An exposed tryptophan, followed by two nearby methionines, marked one end of this site on RhaS, an HTH-type transcriptional activator from Gammaproteobacteria. The starting binder, a miniprotein of 70 residues, laid two helices against it. All structures and outcomes here were predicted by a model, and none was checked by experiment.

Target: MKLLQRWLRKHFRLTKSIPGPLKQALESFNENAAPGVLNEQISVSQRHVERLFKHWMEMTPKQYQRILRVKRAIDYIREHSRANLAEVAHQFGFSDQAHMTREFRAIARITPGKV

Starting binder: EEEEEEEEEEEEEEEKEREIKLVKKAKKESFKTYEEQLEKASEEEYVEIFDSFVKKLFFLDKILLILLQS

Predicted starting complex, target first:
């Protein structure tokens, strides 16, 4: 186990520029895309991006996008106290208001109405 | 002179690898701490606990990306 980890670290150190697909994935998340959908500009397969992401970020891209999407929606609602929640759901890539509510509860344990 | 530069580069790479490992560990601990805080918190505290967790997560991710790009 430790010998394998040492070999992998040395191998990745020699190729430090490999995180390009990881950087591209992170940049694409700023476009309010739905979790699990990767930008077509990413040059490698989704499975490969997921492997890199889990290795370096300690979570899947989907988990990261879910957290980021809820955070962005919370920030928006706080800044726009009379925001239409159905429109917020659409703006931030939720399929509908019910879906947004379920994600808020799952990730932050609140509902959008209580923000 | 040349040996000193190579020794310094090797030490920098070793320290960087150690820092990456620490950041990854801190991220795992941040998820655990978040879950523990939510179990003990009242509903009124959930949003601030979530905000604090996300800020810490993003800060650690920035450090990790800087270390990886070196």
């Amino acid at each position: 186990m430790k010998l394998l980890q040492r070999w992998l670290r040395k191998h990745f150190r020699l190729t430090k520029s490999i995180p390009g697909p990881l950087k591209q994935a992170l940049e694409s998340f700023n476009e309010n895309a739905a979790p699990g959908v990767l930008n077509e500009q990413i040059s490698v397969s989704q499975r490969h991006v997921e492997r890199l992401f889990k290795h370096w970020m300690e979570m899947t891209p989907k988990q990261y996008q879910r957290i980021l999407r809820v955070k962005r929606a919370i920030d928006y609602i706080r800044e726009h106290s009379r925001a239409n929640l159905a429109e917020v759901a659409h703006q931030f890539g939720f399929s509908d208001q019910a879906h947004m509510t379920r994600e808020f509860r799952a990730i932050a344990r609140i509902t959008p109405g209580k923000v | 002179e040349e040996e000193e530069e190579e020794e310094e580069e090797e030490e920098e790479e070793e320290e960087k690898e150690r820092e990456i490992k620490l950041v990854k560990k801190a991220k795992k601990e941040s998820f655990k701490t978040y879950e523990e805080q939510l179990e003990k918190a009242s509903e009124e505290e959930y949003v601030e606990i979530f905000d604090s967790f996300v800020k810490k997560l993003f800060f650690l991710d920035k450090i990790l990306l800087i270390l990886l790009q070196s």

## Candidate 1

The mutation was F to L at position 50, where the second helix's phenylalanine sat among target I67, V70, K71, I74, I107 and A108. It seemed unfavorable to predicted binding, and the starting design remained the current lead. No reliable pose emerged, suggesting that leucine was too small for this largely hydrophobic pocket.

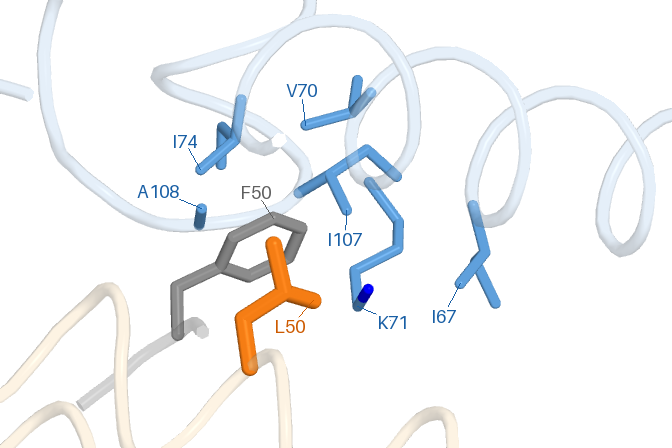
F to L at position 50 near target I67, I74 and I107, with the old side chain gray, the new one orange and target residues blue. Each close-up shows one of several predicted models, with close polar atoms joined by dashes; the description keeps to bonds found in a majority of the models.

## Candidate 2

Y to R at position 46 replaced a tyrosine lying against target R109 and I110. The predicted verdict was a gain, making this the current lead. Arginine kept that packing and, in a shifted pose, hydrogen-bonded to the R109 backbone. Its long stem and polar tip probably suited this target loop.

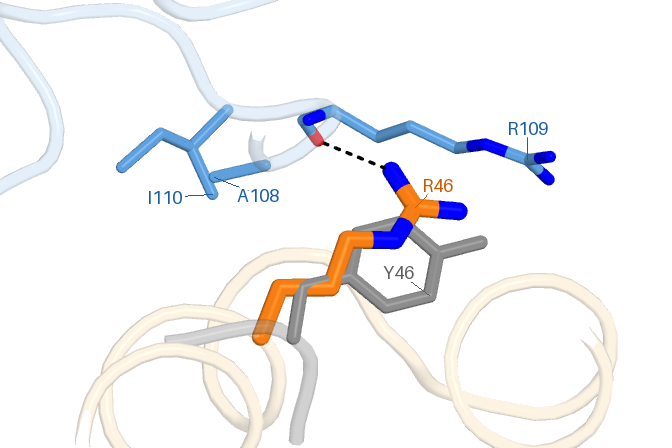
Y to R at position 46, with target A108, R109 and I110.

## Candidate 3

This candidate combined K to R at position 27, E to G at 43 and L to P at 68. The old residues had, respectively, bonded to target M57's backbone, salt-bridged to K114 and packed against W56. When the set was modeled, the complex was destabilized, so it was dropped. Arginine bonded to W56's backbone instead, glycine lost the salt bridge, and proline only grazed target K23. Proline may also have disturbed the helix, but no single cause was isolated.

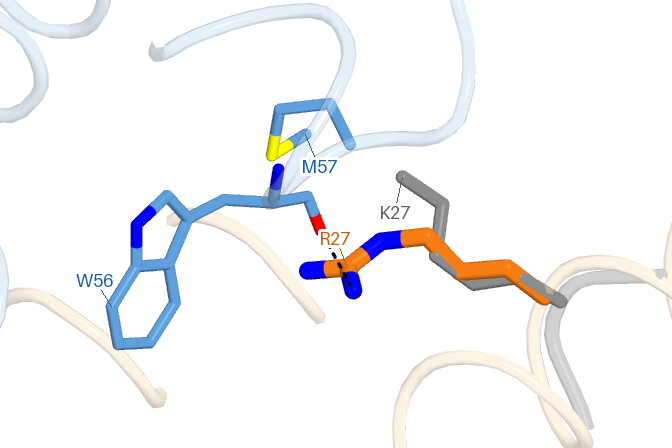
K to R at position 27 near target W56 and M57, with the old binder overlaid on the new pose.

## Candidate 4

D to A at position 61 removed an aspartate that touched target M57 and hydrogen-bonded to Y64. It appeared to favor predicted binding and was carried forward. Alanine kept the M57 contact while the first helix shifted toward target W7. Removing a charge beside methionine may have outweighed the lost bond.

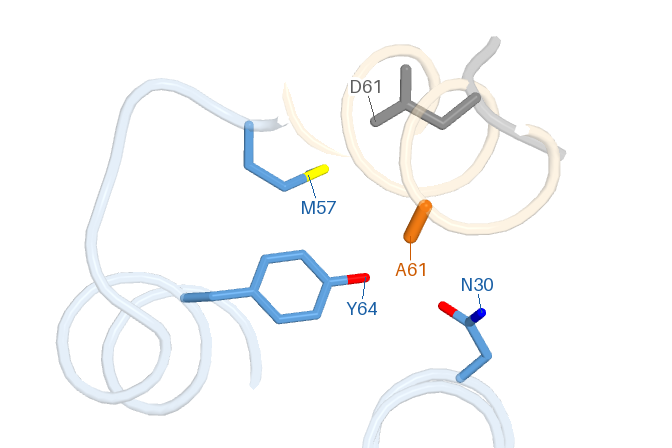
D to A at position 61 near target N30, M57 and Y64, with the old binder overlaid on the new pose.

## Candidate 5

L to N at position 57 altered a leucine nestled among target M57, M59, Y64 and I67. The computed verdict was a large loss, and the current lead stood. Asparagine only brushed the methionines, and the pose moved. A polar amide was probably a poor match for this greasy patch.

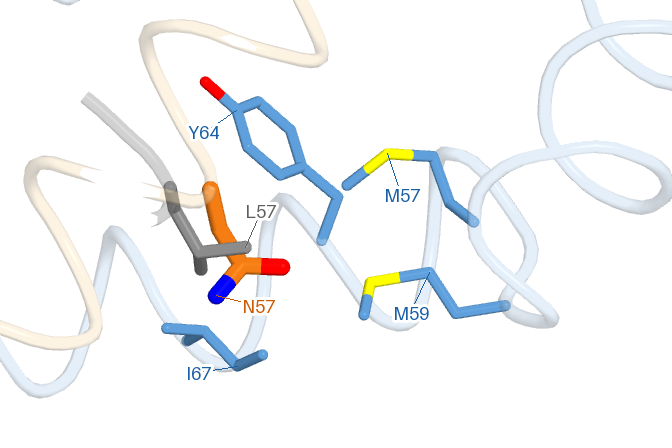
L to N at position 57, with target M57, M59, Y64 and I67.

## Candidate 6

F to Y at position 58 added a hydroxyl to a ring resting on target L68. The modeled complex was essentially unaffected, and the mutation was not kept. Tyrosine made the same contact, its hydroxyl apparently adding nothing.

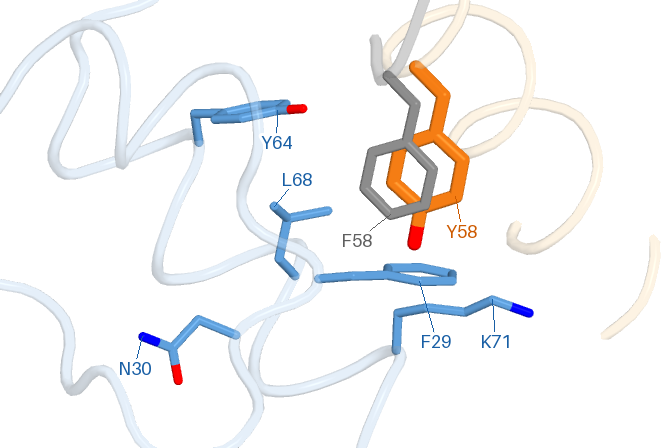
F to Y at position 58, with target N30, Y64 and L68.

## Candidate 7

The mutations were K to M at position 27, F to Q at 31 and L to M at 64. The lysine had touched target W56, the phenylalanine M57, E58 and M59, and the leucine L26 and W56. Together they seemed favorable to predicted binding, giving a new current lead.

Binder M27 lay against target M57 and E58, binder Q31 bonded to E58's backbone while touching M59, and binder M64 stayed on W56. The first helix left target W7, and binder K24 regained a bond to target H55's backbone. The added backbone bonds may have helped, though no mutation could be credited individually.

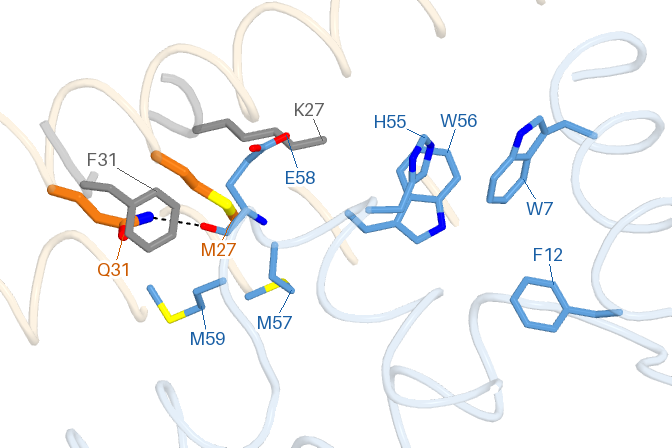
K to M at position 27 and F to Q at 31, with target W56, M57, E58 and M59.

## Candidate 8

E to L at position 17 changed a glutamate that just reached target L3. The predicted verdict was neutral, leaving the current lead in place. Leucine found no lasting partner, which probably explained the result.

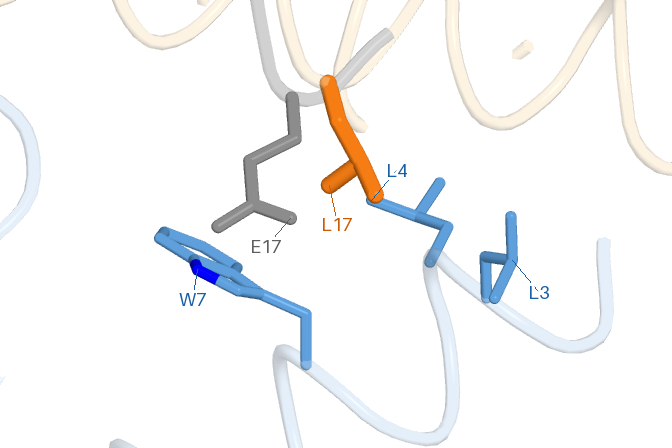
E to L at position 17, with target L3, L4 and W7.

## Candidate 9

E to F at position 6, E to K at 17 and S to H at 70 came together. The glutamates had grazed target K2 and L3, while the serine had no regular partner. Modeling left the complex about as stable, and none was retained. None of the replacements held a contact, consistent with peripheral positions.

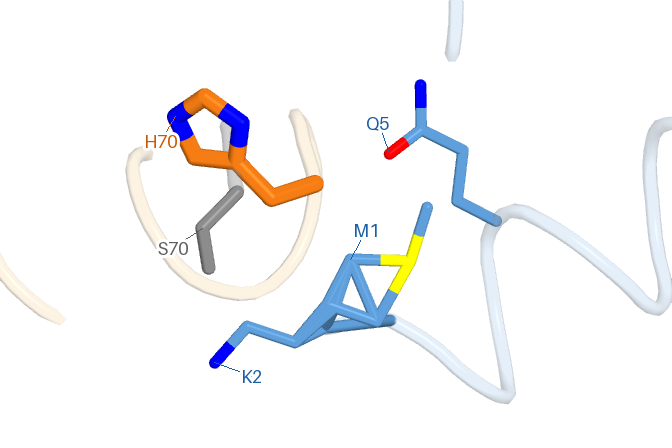
S to H at position 70, with target M1, K2 and Q5.

## Candidate 10

L to V at position 57 shortened a side chain now touching target M59, Y64 and I67. It seemed inconsequential for predicted binding, so leucine stayed. Valine lost I67 but kept the others. Given asparagine's result, hydrophobicity apparently mattered more here than length.

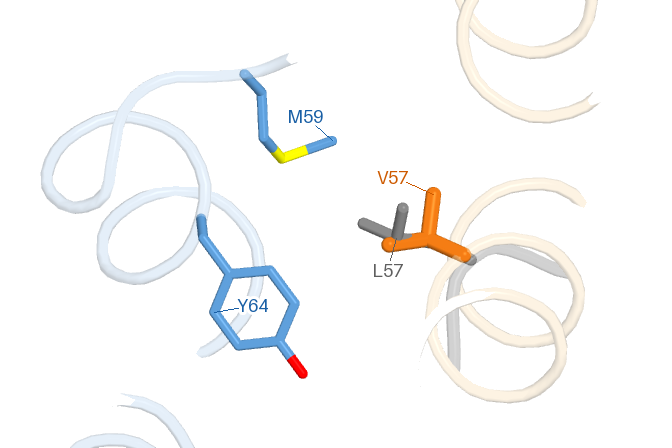
L to V at position 57 near target M59 and Y64, with the old binder overlaid on the new pose.

## Candidate 11

This set was E to L at position 17, I to M at 20 and Q to N at 69. The glutamate had skimmed target L3, the isoleucine had packed on W56, and the glutamine had brushed P19 and K23. The computed verdict was a gain, and the set entered the current lead.

In a shifted pose, binder L17 and M20 both contacted target W56, while binder N69 hydrogen-bonded to target K23. Since the leucine alone had been neutral, the benefit probably required at least one of its companions.

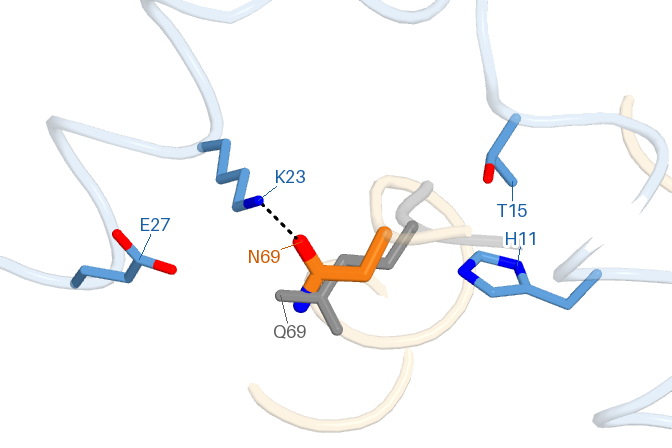
Q to N at position 69 near target K23 and E27, with the old binder overlaid on the new pose.

## Candidate 12

L to A at position 22 trimmed a residue with no persistent target contact. The modeled complex was about as stable, and the current lead stayed. Alanine also lacked a partner. Binder D51 lost its salt bridge to target R78, at no evident cost.

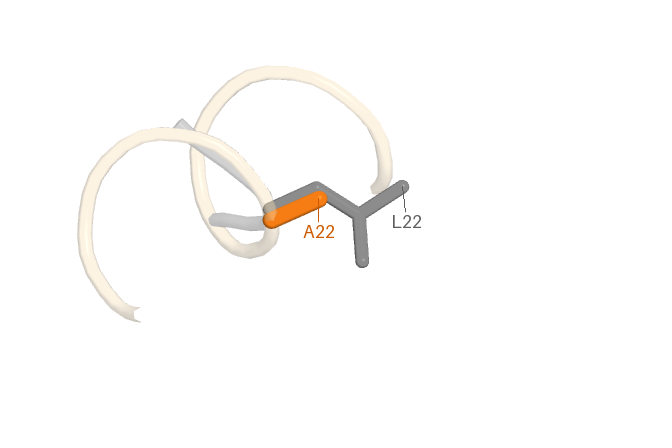
L to A at position 22, with the old binder overlaid on the new pose and no target residue close enough to draw.

## Candidate 13

E to K at position 13 accompanied Q to P at 31 and F to Y at 58. The glutamate had no steady partner, the glutamine engaged target E58's backbone and M59, and the phenylalanine touched target L68. The combination appeared unfavorable to predicted binding and was discarded.

Lysine stayed free, proline touched E58 without the hydrogen bond, and tyrosine moved to target N30. Binder M20 and K24 left target W56. Proline within a helix was the likeliest cause, as tyrosine had been tolerated earlier, but this was not isolated.

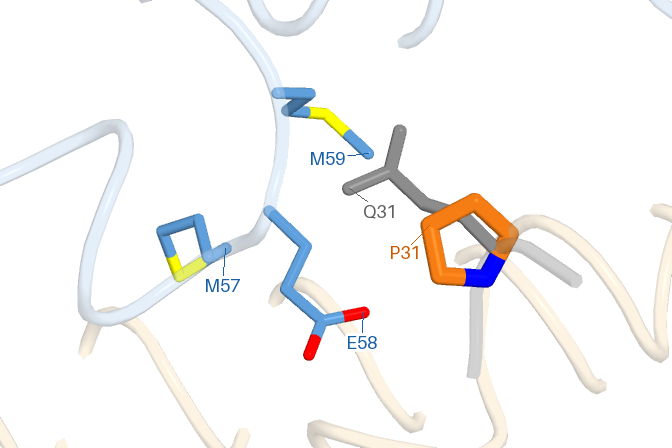
Q to P at position 31, with target M57, E58 and M59.

## Candidate 14

K to E at position 21 reversed the charge of a residue skimming target W56. The predicted verdict was neutral, and lysine was retained. Glutamate packed against the ring as the pose shifted, but the sign of the charge apparently mattered little.

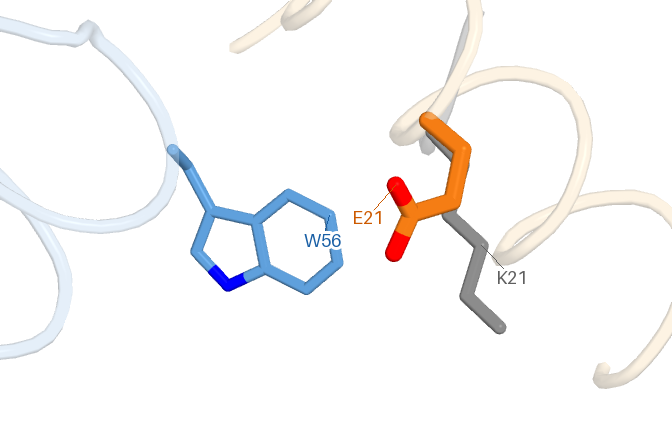
K to E at position 21, with target W56.

## Candidate 15

L to V at position 57 was tried in the newer lead, where leucine still touched target M59, Y64 and I67. The modeled complex was essentially unaffected, so leucine remained. Valine again gave up I67 but probably preserved enough hydrophobic contact. Salt bridges from binder E35 and E48 to target R109 and R78 brought no net gain.

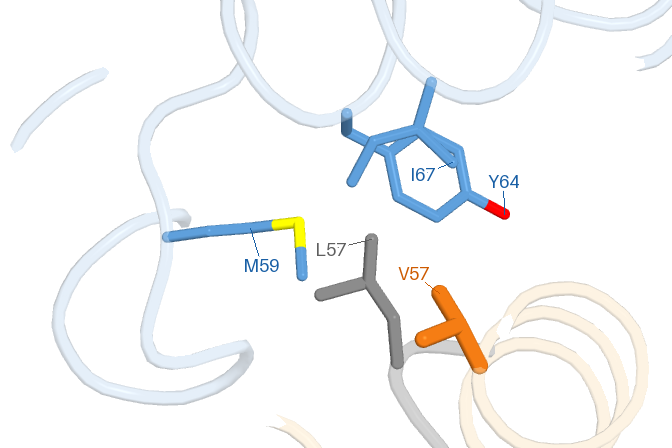
L to V at position 57, with target M59, Y64 and I67.

## Candidate 16

E to R at position 12, I to A at 66 and S to Q at 70 changed residues without stable target contacts. They seemed inconsequential for predicted binding and were not adopted. The replacements also lacked partners, and the salt bridges seen in the previous candidate reappeared without evident benefit.

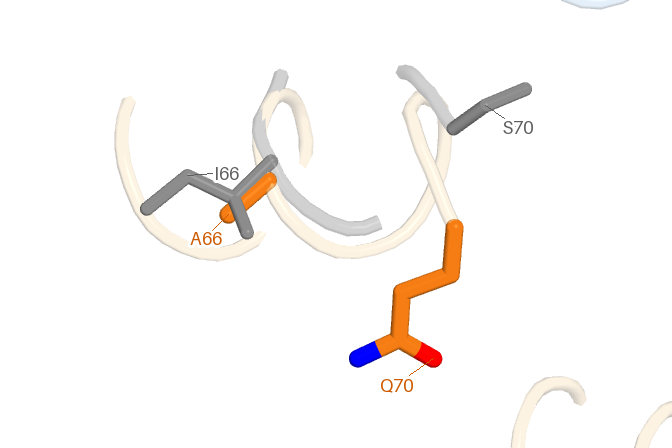
S to Q at position 70 and I to A at 66, with the old binder overlaid on the new pose and no target residue close enough to draw.

## Candidate 17

K to W at position 24 replaced a lysine that bonded to target H55's backbone, lay against W56 and E58, and salt-bridged to E58. The computed verdict was a loss, so lysine stayed. Tryptophan kept the same partners but offered E58 a hydrogen bond in place of charge pairing, and binder M27 slipped off E58. Lost charge or added bulk may have been responsible.

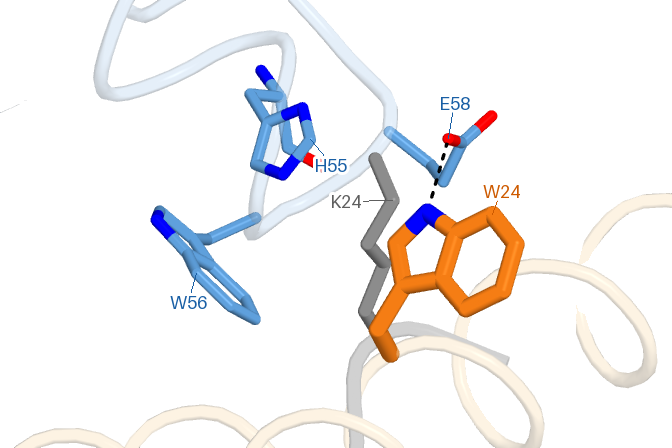
K to W at position 24 near target H55, W56 and E58, with the old binder overlaid on the new pose.

## Candidate 18

The mutations were Q to K at position 31, L to I at 67 and S to Q at 70. Only the glutamine had steadily engaged the target, at E58's backbone and M59. The modeled complex was about as stable, and the current lead was kept. Lysine packed on E58 instead of M59 and preserved the backbone bond, perhaps explaining the tolerance. The other replacements remained free.

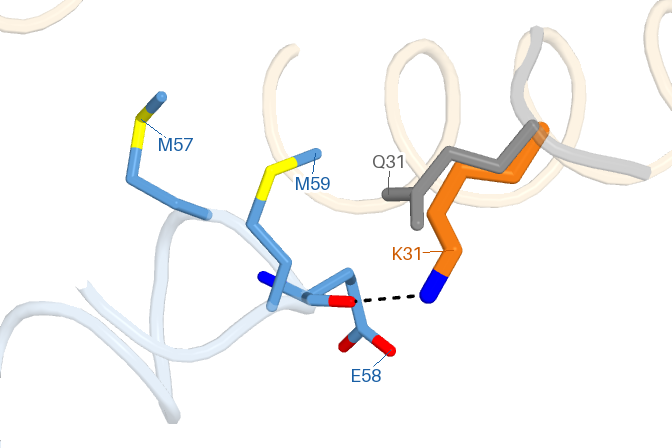
Q to K at position 31, with target M57, E58 and M59.

## What the predictions favored

The best design was candidate 11, which also carried the mutations of candidates 2, 4 and 7. Its predicted binding was far better than the start's, with a confidently modeled interface.

Final binder: EEEEEEEEEEEEEEEKLREMKLVKKAMKESQKTYEEQLEKASEEERVEIFDSFVKKLFFLAKIMLILLNS

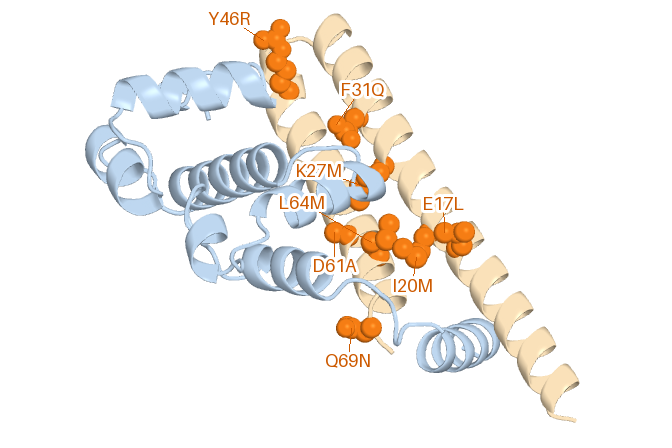
The final complex, with the target pale blue, the binder pale orange and side chains differing from the start as orange spheres.

The predictions favored a hydrophobic center on the binder's second helix: phenylalanine at 50 in the pocket lined by target I67, I74 and I107, leucine or valine at 57 against target M59 and Y64, and a small, uncharged residue at 61. Phenylalanine or tyrosine served at 58. Nonpolar residues at binder positions 17, 20 and 64 surrounded target W56, although they were only favored within combinations.

Around that center, the models preferred polar side chains that reached the target backbone: arginine at 46 for R109, lysine at 24 for H55 (also pairing with E58), and, less certainly, glutamine or lysine at 31 for E58. Mutations away from the interface and extra peripheral salt bridges offered little. The changes to avoid were leucine at 50, a polar amide at 57, tryptophan at 24 and, probably, proline within either helix.